# A nanobody against Nmul_A1044, mutant by mutant

The target is the nucleotide-binding protein Nmul_A1044 from Nitrosospira multiformis.

Target sequence: MPSFDIVSEVDKQEVRNAIDQVNKEVGTRFDFKGSDARVEQADYTLTVFADDEFKLDQVFDILTTKLAKRNVDVRSLDKGQVEKISGNKVKQLVTVKTGVESELAKKIIRLIKDSKLKVQGSIQGETVRVSGAKRDTLQEAIQLVKKSVTDFPLQFQNFRD

Starting nanobody, numbered sequentially along the chain: QVQLVESGGGLVQAGGSLRLSCAASGRTESIAILGWFRQAPGKEREIVGAIYGGANVFYYADSVRGRVTISRDYAQNTVYLQMNSLKPEDTAVYYCAASRGQIDLWNIRASDLPYWGQGTQVTVSS

Predicted complex (target, then binder):
Amino acid sequence: MPSFDIVSEVDKQEVRNAIDQVNKEVGTRFDFKGSDARVEQADYTLTVFADDEFKLDQVFDILTTKLAKRNVDVRSLDKGQVEKISGNKVKQLVTVKTGVESELAKKIIRLIKDSKLKVQGSIQGETVRVSGAKRDTLQEAIQLVKKSVTDFPLQFQNFRD
Amino acid sequence: QVQLVESGGGLVQAGGSLRLSCAASGRTESIAILGWFRQAPGKEREIVGAIYGGANVFYYADSVRGRVTISRDYAQNTVYLQMNSLKPEDTAVYYCAASRGQIDLWNIRASDLPYWGQGTQVTVSS
């Protein structure tokens, strides 16, 4: 039976490459000279450091620019609270969200069910698998989901029969 | 007519990265699918990956999953193939190909694509 997967994947290496570019730019710009501005990475958790909240926002803008140039959709980013640290400096966690979380997966399955398209959706870990007898109907399901879910990046792949 | 020109090939060490470009010209608004194929010496041409009619419908061959990313620049009519963690087995001539007609998302074959570029060589040394 034909199927495809709905996923939300982020290329780990592209995130790392973007972080390296952010730190190189911040390390060489005169407006950051002598500052503690940088981004540190632990898996998909980024920590943005700056000397104040104004500079923190500037580092974040650089981060989103570098990520976007490497095709990491900034709608994947989840900003945490700004935390004050010693010396009146600040930090902020930024999570790069991956996978289709259960609430979004349930929303997608409900959209498909309500559409009356003859396809079935199922949760497969952090993905949604959509299957059906007719490939044209599966393509209609792709268009439905694309139009309905606009606030989080999705990709449609793993076309199998 | 649609014309395709690949660039960005070259020699790279194993574990390295390379970004291929496919510049499209002519009646590019009619392209339904653009794909990347490769042909290693002594082997048949095989699909690497493809992007369909929009930006978010992708196919990737199992041999390259997790190591390649296809992206598109609509302003420049260019599709990119970002290849990371390259292996000697990735050594091949890489081709960009396109079709204006709909093709089977579940069975993408080189014979279904009428427009081809000249190819660009990628060599991955150990």
């Amino acid at each position: 039976m034909p199927s495809f997967d709905i996923v939300s994947e982020v290329d780990k290496q592209e995130v790392r490459n973007a972080i390296d570019q952010v730190n190189k730019e911040v390390g060489t710009r005169f407006d950051f000279k002598g500052s503690d501005a940088r981004v540190e990475q632990a898996d998909y958790t980024l920590t943005v450091f700056a000397d104040d909240e104004f500079k923190l926002d500037q580092v974040f803008d650089i981060l989103t620019t570098k990520l976007a140039k490497r095709n990491v959709d900034v709608r994947s980013l989840d900003k945490g609270q700004v935390e004050k640290i010693s010396g009146n400096k600040v930090k902020q966690l930024v999570t790069v969200k991956t996978g289709v979380e259960s609430e979004l997966a349930k929303k997608i399955i409900r959209l498909i069910k309500d559409s009356k398209l003859k396809v079935q959706g199922s949760i497969q870990g952090e993905t949604v698998r959509v299957s059906g007898a007719k490939r044209d109907t599966l393509q209609e399901a792709i268009q439905l989901v694309k139009k309905s879910v606009t606030d989080f990046p999705l990709q449609f792949q793993n076309f199998r029969d | 007519q649609v014309q395709l020109v690949e660039s960005g090939g070259g020699l790279v060490q194993a574990g390295g990265s390379l970004r291929l470009s496919c510049a499209a010209s002519g009646r590019t608004e009619s392209i339904a699918i653009l794909g990347w194929f490769r042909q290693a010496p002594g082997k048949e041409r095989e699909i690497v990956g493809a992007i369909y009619g929009g930006a978010n419908v992708f196919y990737y061959a199992d041999s390259v999953r997790g190591r390649v990313t296809i992206s598109r620049d609509y302003a420049q009519n260019t599709v990119y193939l970002q290849m990371n963690s390259l292996k000697p087995e990735d050594t091949a001539v890489y081709y960009c190909a396109a079709s204006r007609g709909q093709i089977d998302l579940w069975n993408i074959r080189a014979s279904d694509l009428p427009y081809w570029g000249q190819g660009t060589q990628v060599t991955v040394s150990s």

All structures and outcomes here are computed, and none has been measured at the bench.

## The CDR3 contact patch and the CDR2 strand

The first mutant is N56G/L105P/W106F. In the nanobody, Asn56 of CDR2 pairs its backbone with target Phe156, and Leu105 of CDR3 rests on target Gln139 and Phe159. Its neighbour Trp106 lies against target Pro2, Arg135, Leu138, Phe159 and Arg160, and hydrogen-bonds to the backbone of Ser3 and Arg160. Predicted binding is far weaker than for the starting design, which remains the parent sequence. No reliable complex emerges. Shrinking such a well-connected tryptophan is a plausible cause, but the changes cannot be separated here.

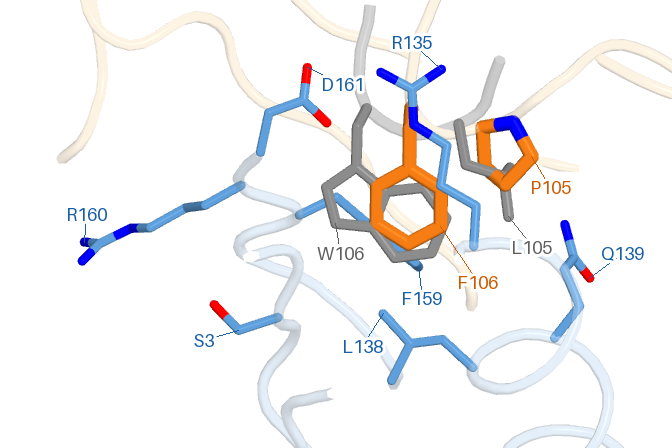
W106F and L105P near target Ser3, Arg135, Gln139 and Phe159, with old side chains gray, new ones orange and target residues blue. Each close-up shows one of several predicted models, with close polar atoms joined by dashes; a bond that most other predictions lack is treated as absent in the text.

D104Y replaces the nanobody aspartate that forms a salt bridge with target Arg135. This mutant is predicted to bind much worse, and its position on the target is uncertain. A bulky, neutral ring cannot supply the arginine's countercharge, so the ion pair probably matters.

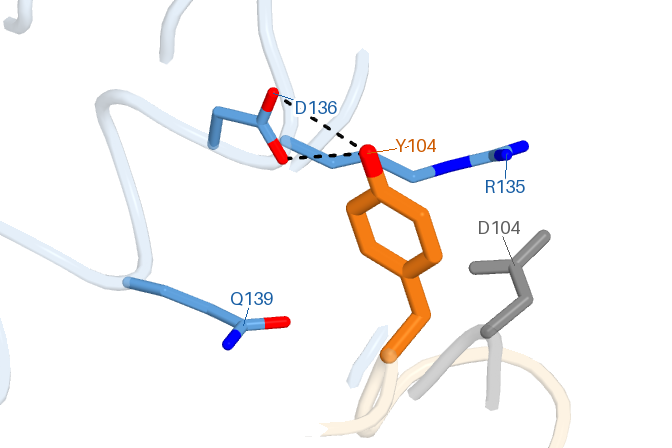
D104Y beside target Arg135, Asp136 and Gln139.

V57F/L105D/W106Y alters the nanobody's Leu105 and Trp106 again, along with Val57, which sits against target Phe156 and Phe159. It underperforms the parent sequence by a wide margin in silico. There is no dependable structure to inspect, though a carboxylate at 105 would seem a poor neighbour for the nonpolar ring of target Phe159.

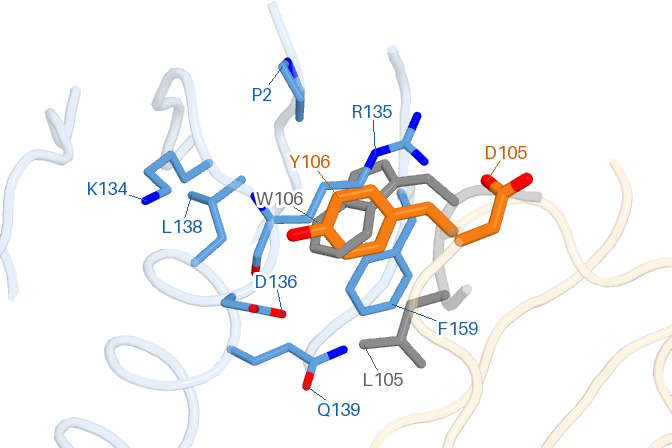
W106Y and L105D laid onto the parent's pose, with target Pro2, Arg135, Gln139 and Phe159.

W106Y alone changes only the nanobody ring that reaches from the target's N-terminus to its Arg135 helix and C-terminal tail. Predicted binding is much weaker, with no well-defined docking. Aromatic character is apparently not enough: tyrosine has a smaller face than tryptophan and puts its hydrogen-bond donor elsewhere.

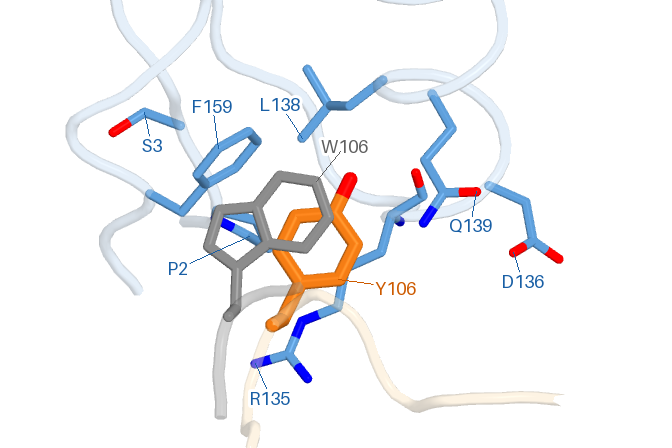
W106Y superposed on the parent's pose, among target Pro2, Ser3, Arg135, Leu138 and Phe159.

D104L/L105Y/W106N rewrites the nanobody's whole CDR3 patch, including the salt bridge to target Arg135 and the packing around target Phe159. The mutant is predicted to bind far more weakly and cannot be placed with confidence. That fits the single changes, since both the acid and the indole are gone.

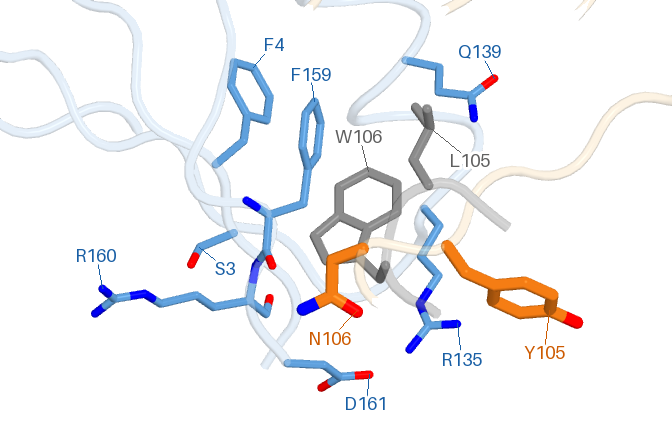
W106N and L105Y overlaid on the parent's pose, near target Ser3, Arg135, Gln139 and Phe159.

G54D/F58P/Y59E falls entirely within CDR2. Nanobody Gly54 and Tyr59 only graze target Lys146 and Phe159, respectively, while Phe58 leans on target Gln155 and makes a main-chain hydrogen bond with Phe156. Here predicted binding is far weaker, and the geometry is unresolved. Proline is the natural suspect, because it lacks an amide hydrogen and suits strand pairing poorly, but the added acids could contribute.

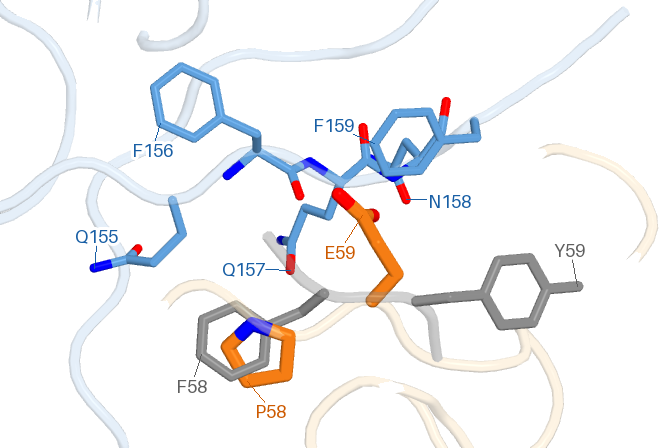
F58P and Y59E laid onto the parent's pose, along target Gln155 through Phe159.

N56F/D104T/L105N changes the nanobody residues that pair with target Phe156, bridge to Arg135 and cover Gln139 and Phe159. It is predicted to bind much worse than the parent sequence, again without a trustworthy complex. Keeping Trp106 evidently does not suffice, and losing the charge at 104 is one likely reason.

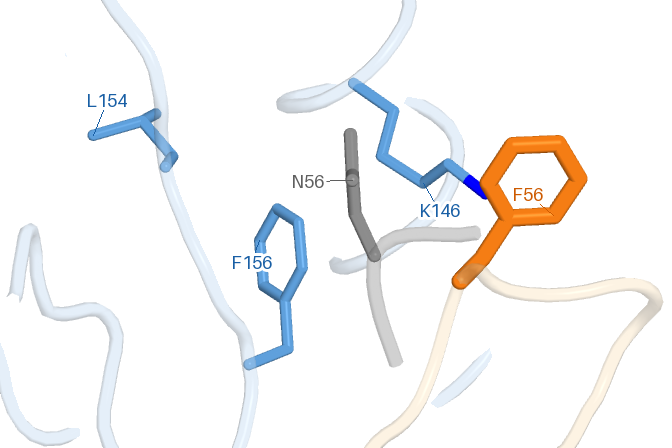
N56F superposed on the parent's pose, with target Lys146, Leu154 and Phe156.

## Around the target's Gln155–Phe159 segment and Lys146

In A55E/F58Y/L105P, the nanobody's Ala55 has no lasting target contact, Phe58 lies along target Gln155 and Phe156, and Leu105 touches target Gln139 and Phe159. The mutant is predicted to bind better and becomes the parent sequence. Tyr58 keeps the packing and backbone bond of the phenylalanine, Pro105 retains the Phe159 contact, and Glu55 just reaches target Lys146. Proline may stiffen CDR3, and glutamate may gain from the nearby positive charge, though no change can be credited alone. L105P, also present in the first mutant, is thus tolerable in this company.

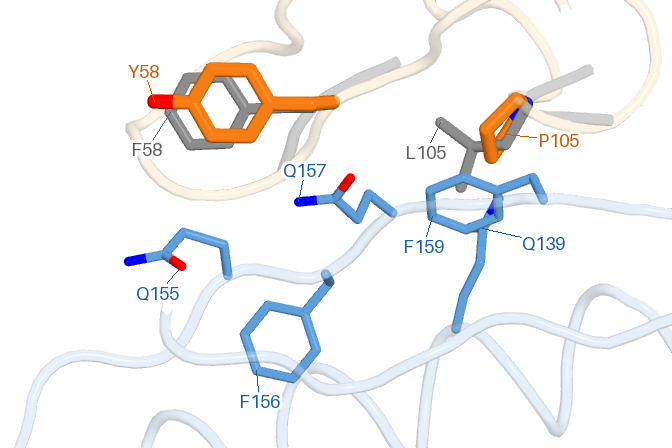
F58Y and L105P with target Gln139, Gln155, Phe156 and Phe159.

Next comes Y52W/N56G/V57I. Nanobody Tyr52 makes no consistent contact, Asn56 now hydrogen-bonds to the backbone of target Leu154 as well as Phe156, and Val57 rests on target Phe156 and Phe159. Predicted binding is stronger, and all three changes are carried forward. Gly56 gives up the Leu154 bond but preserves the backbone pairing, Ile57 meets the same phenylalanines, and Trp52 remains without a steady partner. Isoleucine's extra carbon may fill the hydrophobic patch better, although the contacts do not show which change helps.

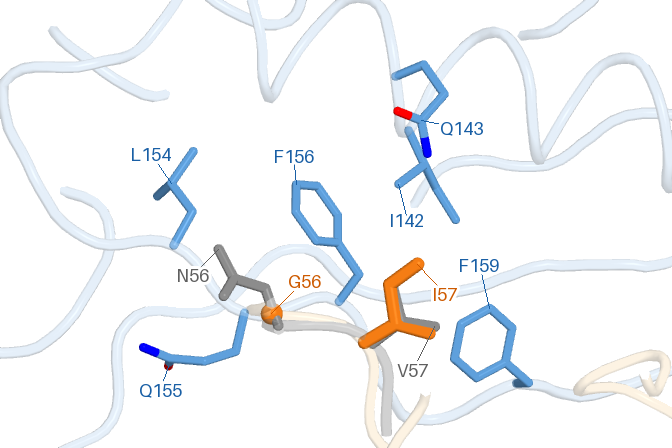
V57I and N56G near target Ile142, Leu154, Phe156 and Phe159.

E55F replaces a nanobody glutamate whose backbone now hydrogen-bonds to target Lys146. The mutant underperforms in silico, so Glu55 stays. Phe55 keeps that bond and adds packing against target Gln143. Elsewhere, nanobody Gly54, Gln82 and Asn84 gain contacts with target Lys146, Glu14 and Asp11, respectively, while Trp106 loses touch with target Phe4. The added contacts may not repay the loss of an acid near the lysine, or a small shift in the tryptophan's seating.

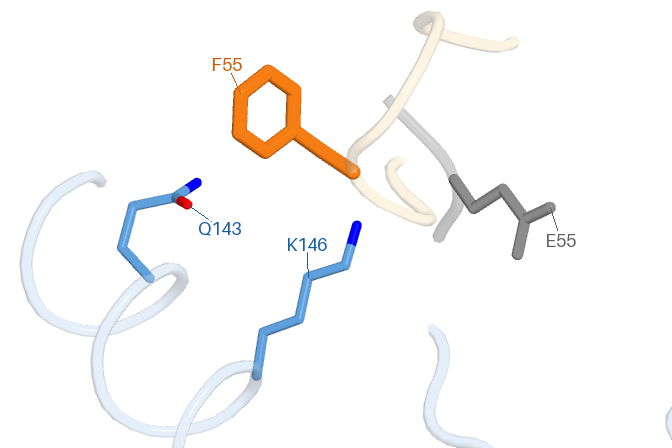
E55F beside target Gln143 and Lys146.

## CDR1 and the CDR3 loop

I33V trims a nanobody CDR1 residue that has no persistent contact with the target. This mutant is predicted to bind more tightly and takes over as the parent sequence. Val33 has no such contact either, so the interface offers no explanation. An indirect effect on loop packing is possible.

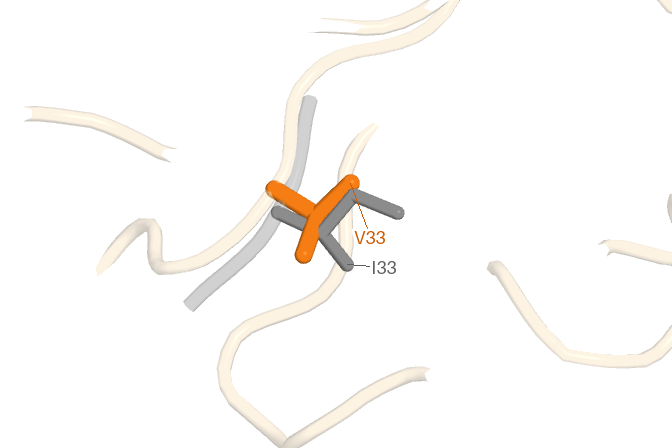
I33V, with no target residue close enough to be drawn.

E29D/W106F/P114D combines changes at two nanobody positions without steady contacts, Glu29 and Pro114, with one at Trp106, whose packing now extends to target Ser3, Phe4 and Gln139. The mutant is predicted to bind worse and is dropped. Phe106 occupies the same site but loses target Phe4 and Gln139, along with the hydrogen bonds to the Ser3 and Arg160 backbone. A smaller ring lacking the indole NH would account for this, though the other changes may play a part.

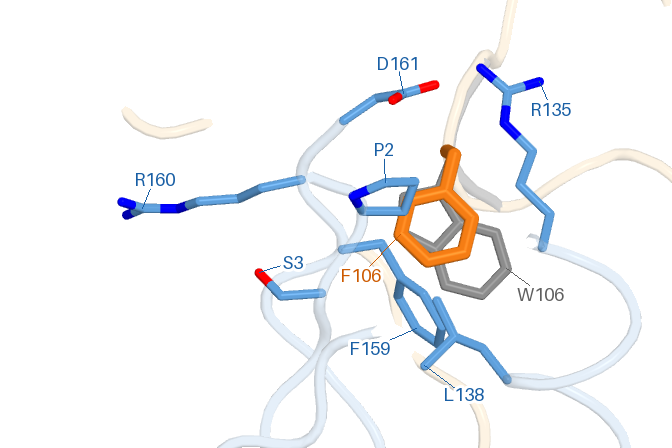
W106F among target Pro2, Ser3, Arg135, Leu138, Phe159 and Arg160.

## Side chains facing target Arg135 and Phe159

In I57L/D104N/N107I, nanobody Ile57 starts against target Ile142, Phe156 and Phe159. Asp104 both packs and pairs its charge with target Arg135, which Asn107 merely brushes. Predicted binding is far weaker than for the parent sequence. Leu57 keeps the same partners, and Ile107 is as marginal as the asparagine was, but Asn104 hardly reaches the arginine. As with D104Y, the lost salt bridge is the likeliest cause, this time with a replacement of nearly the same size.

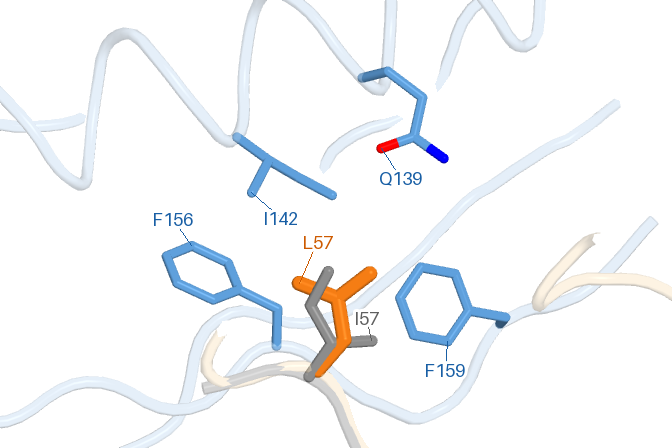
I57L with target Gln139, Ile142, Phe156 and Phe159.

P105G removes the nanobody ring that rests on target Phe159. The mutant is predicted to bind much more weakly, and no convincing complex is found. Leucine and proline both offer the phenylalanine a nonpolar surface. Glycine has no side chain to do so, and it probably also loosens the loop between Asp104 and Trp106.

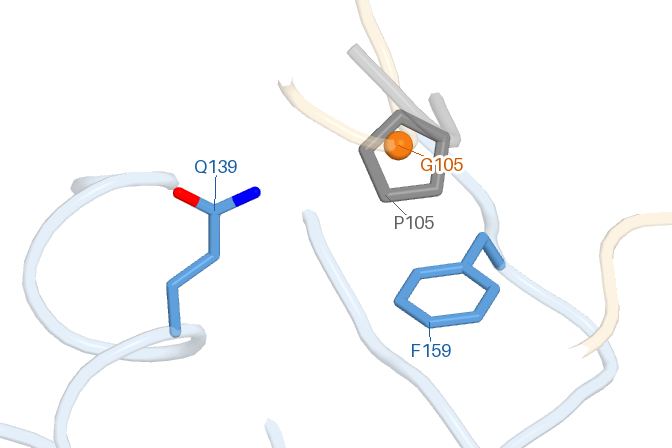
P105G near target Gln139 and Phe159.

I57M/Y58N/Y59R runs along the nanobody's CDR2 strand, where Ile57 covers target Ile142, Phe156 and Phe159, Tyr58 lies on target Gln155, and Tyr59 skims target Phe159. It underperforms heavily in silico, leaving the parent sequence in place. Met57 keeps its neighbours and Arg59 stays peripheral. Asn58 holds the backbone bond to target Phe156 but trades Gln155 for Gln157, and nanobody Arg65 no longer packs against target Asn158. Backbone pairing alone seems insufficient. The missing ring at 58 may be responsible, though it is not tested separately.

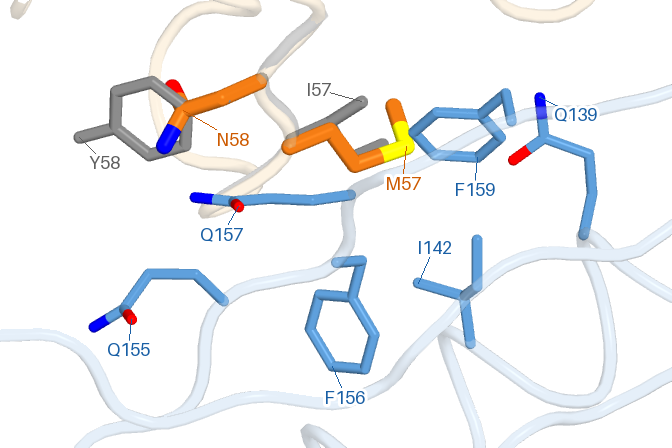
Y58N and I57M with target Ile142, Gln155, Phe156, Gln157 and Phe159.

## The whole interface

The best design carries I33V/Y52W/A55E/N56G/V57I/F58Y/L105P. It is predicted to bind far better than the starting nanobody, and its interface is modelled with moderate confidence.

Final sequence: QVQLVESGGGLVQAGGSLRLSCAASGRTESIAVLGWFRQAPGKEREIVGAIWGGEGIYYYADSVRGRVTISRDYAQNTVYLQMNSLKPEDTAVYYCAASRGQIDPWNIRASDLPYWGQGTQVTVSS

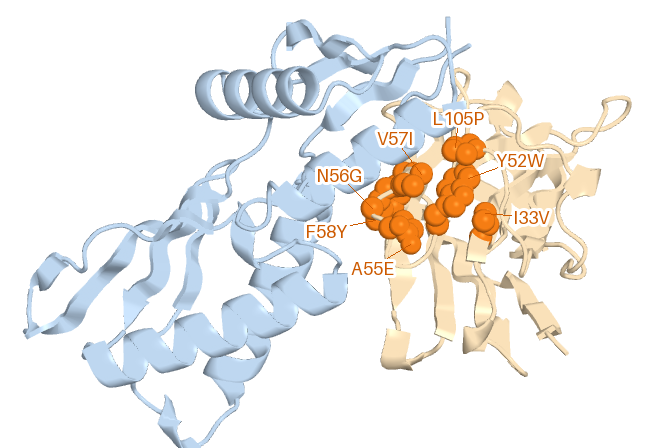
The final complex, with the target pale blue, the nanobody pale orange and side chains that differ from the start as orange spheres.

The predictions favor a binder that grips the region around target Phe159 with both CDR3 and CDR2. In CDR3, they favor tryptophan at 106 for broad packing and hydrogen bonding to the target backbone, aspartate at 104 opposite target Arg135, and a nonpolar residue such as proline between them.

In CDR2, they favor backbone pairing from positions 56 and 58 to target Phe156, a branched hydrophobe such as isoleucine at 57, and an aromatic ring at 58 over target Gln155. Glutamate suits position 55, where it forms a salt bridge with target Lys146 in the final model. In CDR1, valine is preferred to isoleucine at 33 for reasons the contacts do not reveal. Framework residues Arg19, Asp62, Arg65 and Thr69 add polar contacts with target Glu14, Arg160, Asn158 and Asp11, respectively, but no mutant tests them.

The predictions argue against a smaller ring at 106, a neutral residue at 104, glycine at 105 and phenylalanine at 55. They also disfavor proline or asparagine at 58, although that evidence comes only from combined changes.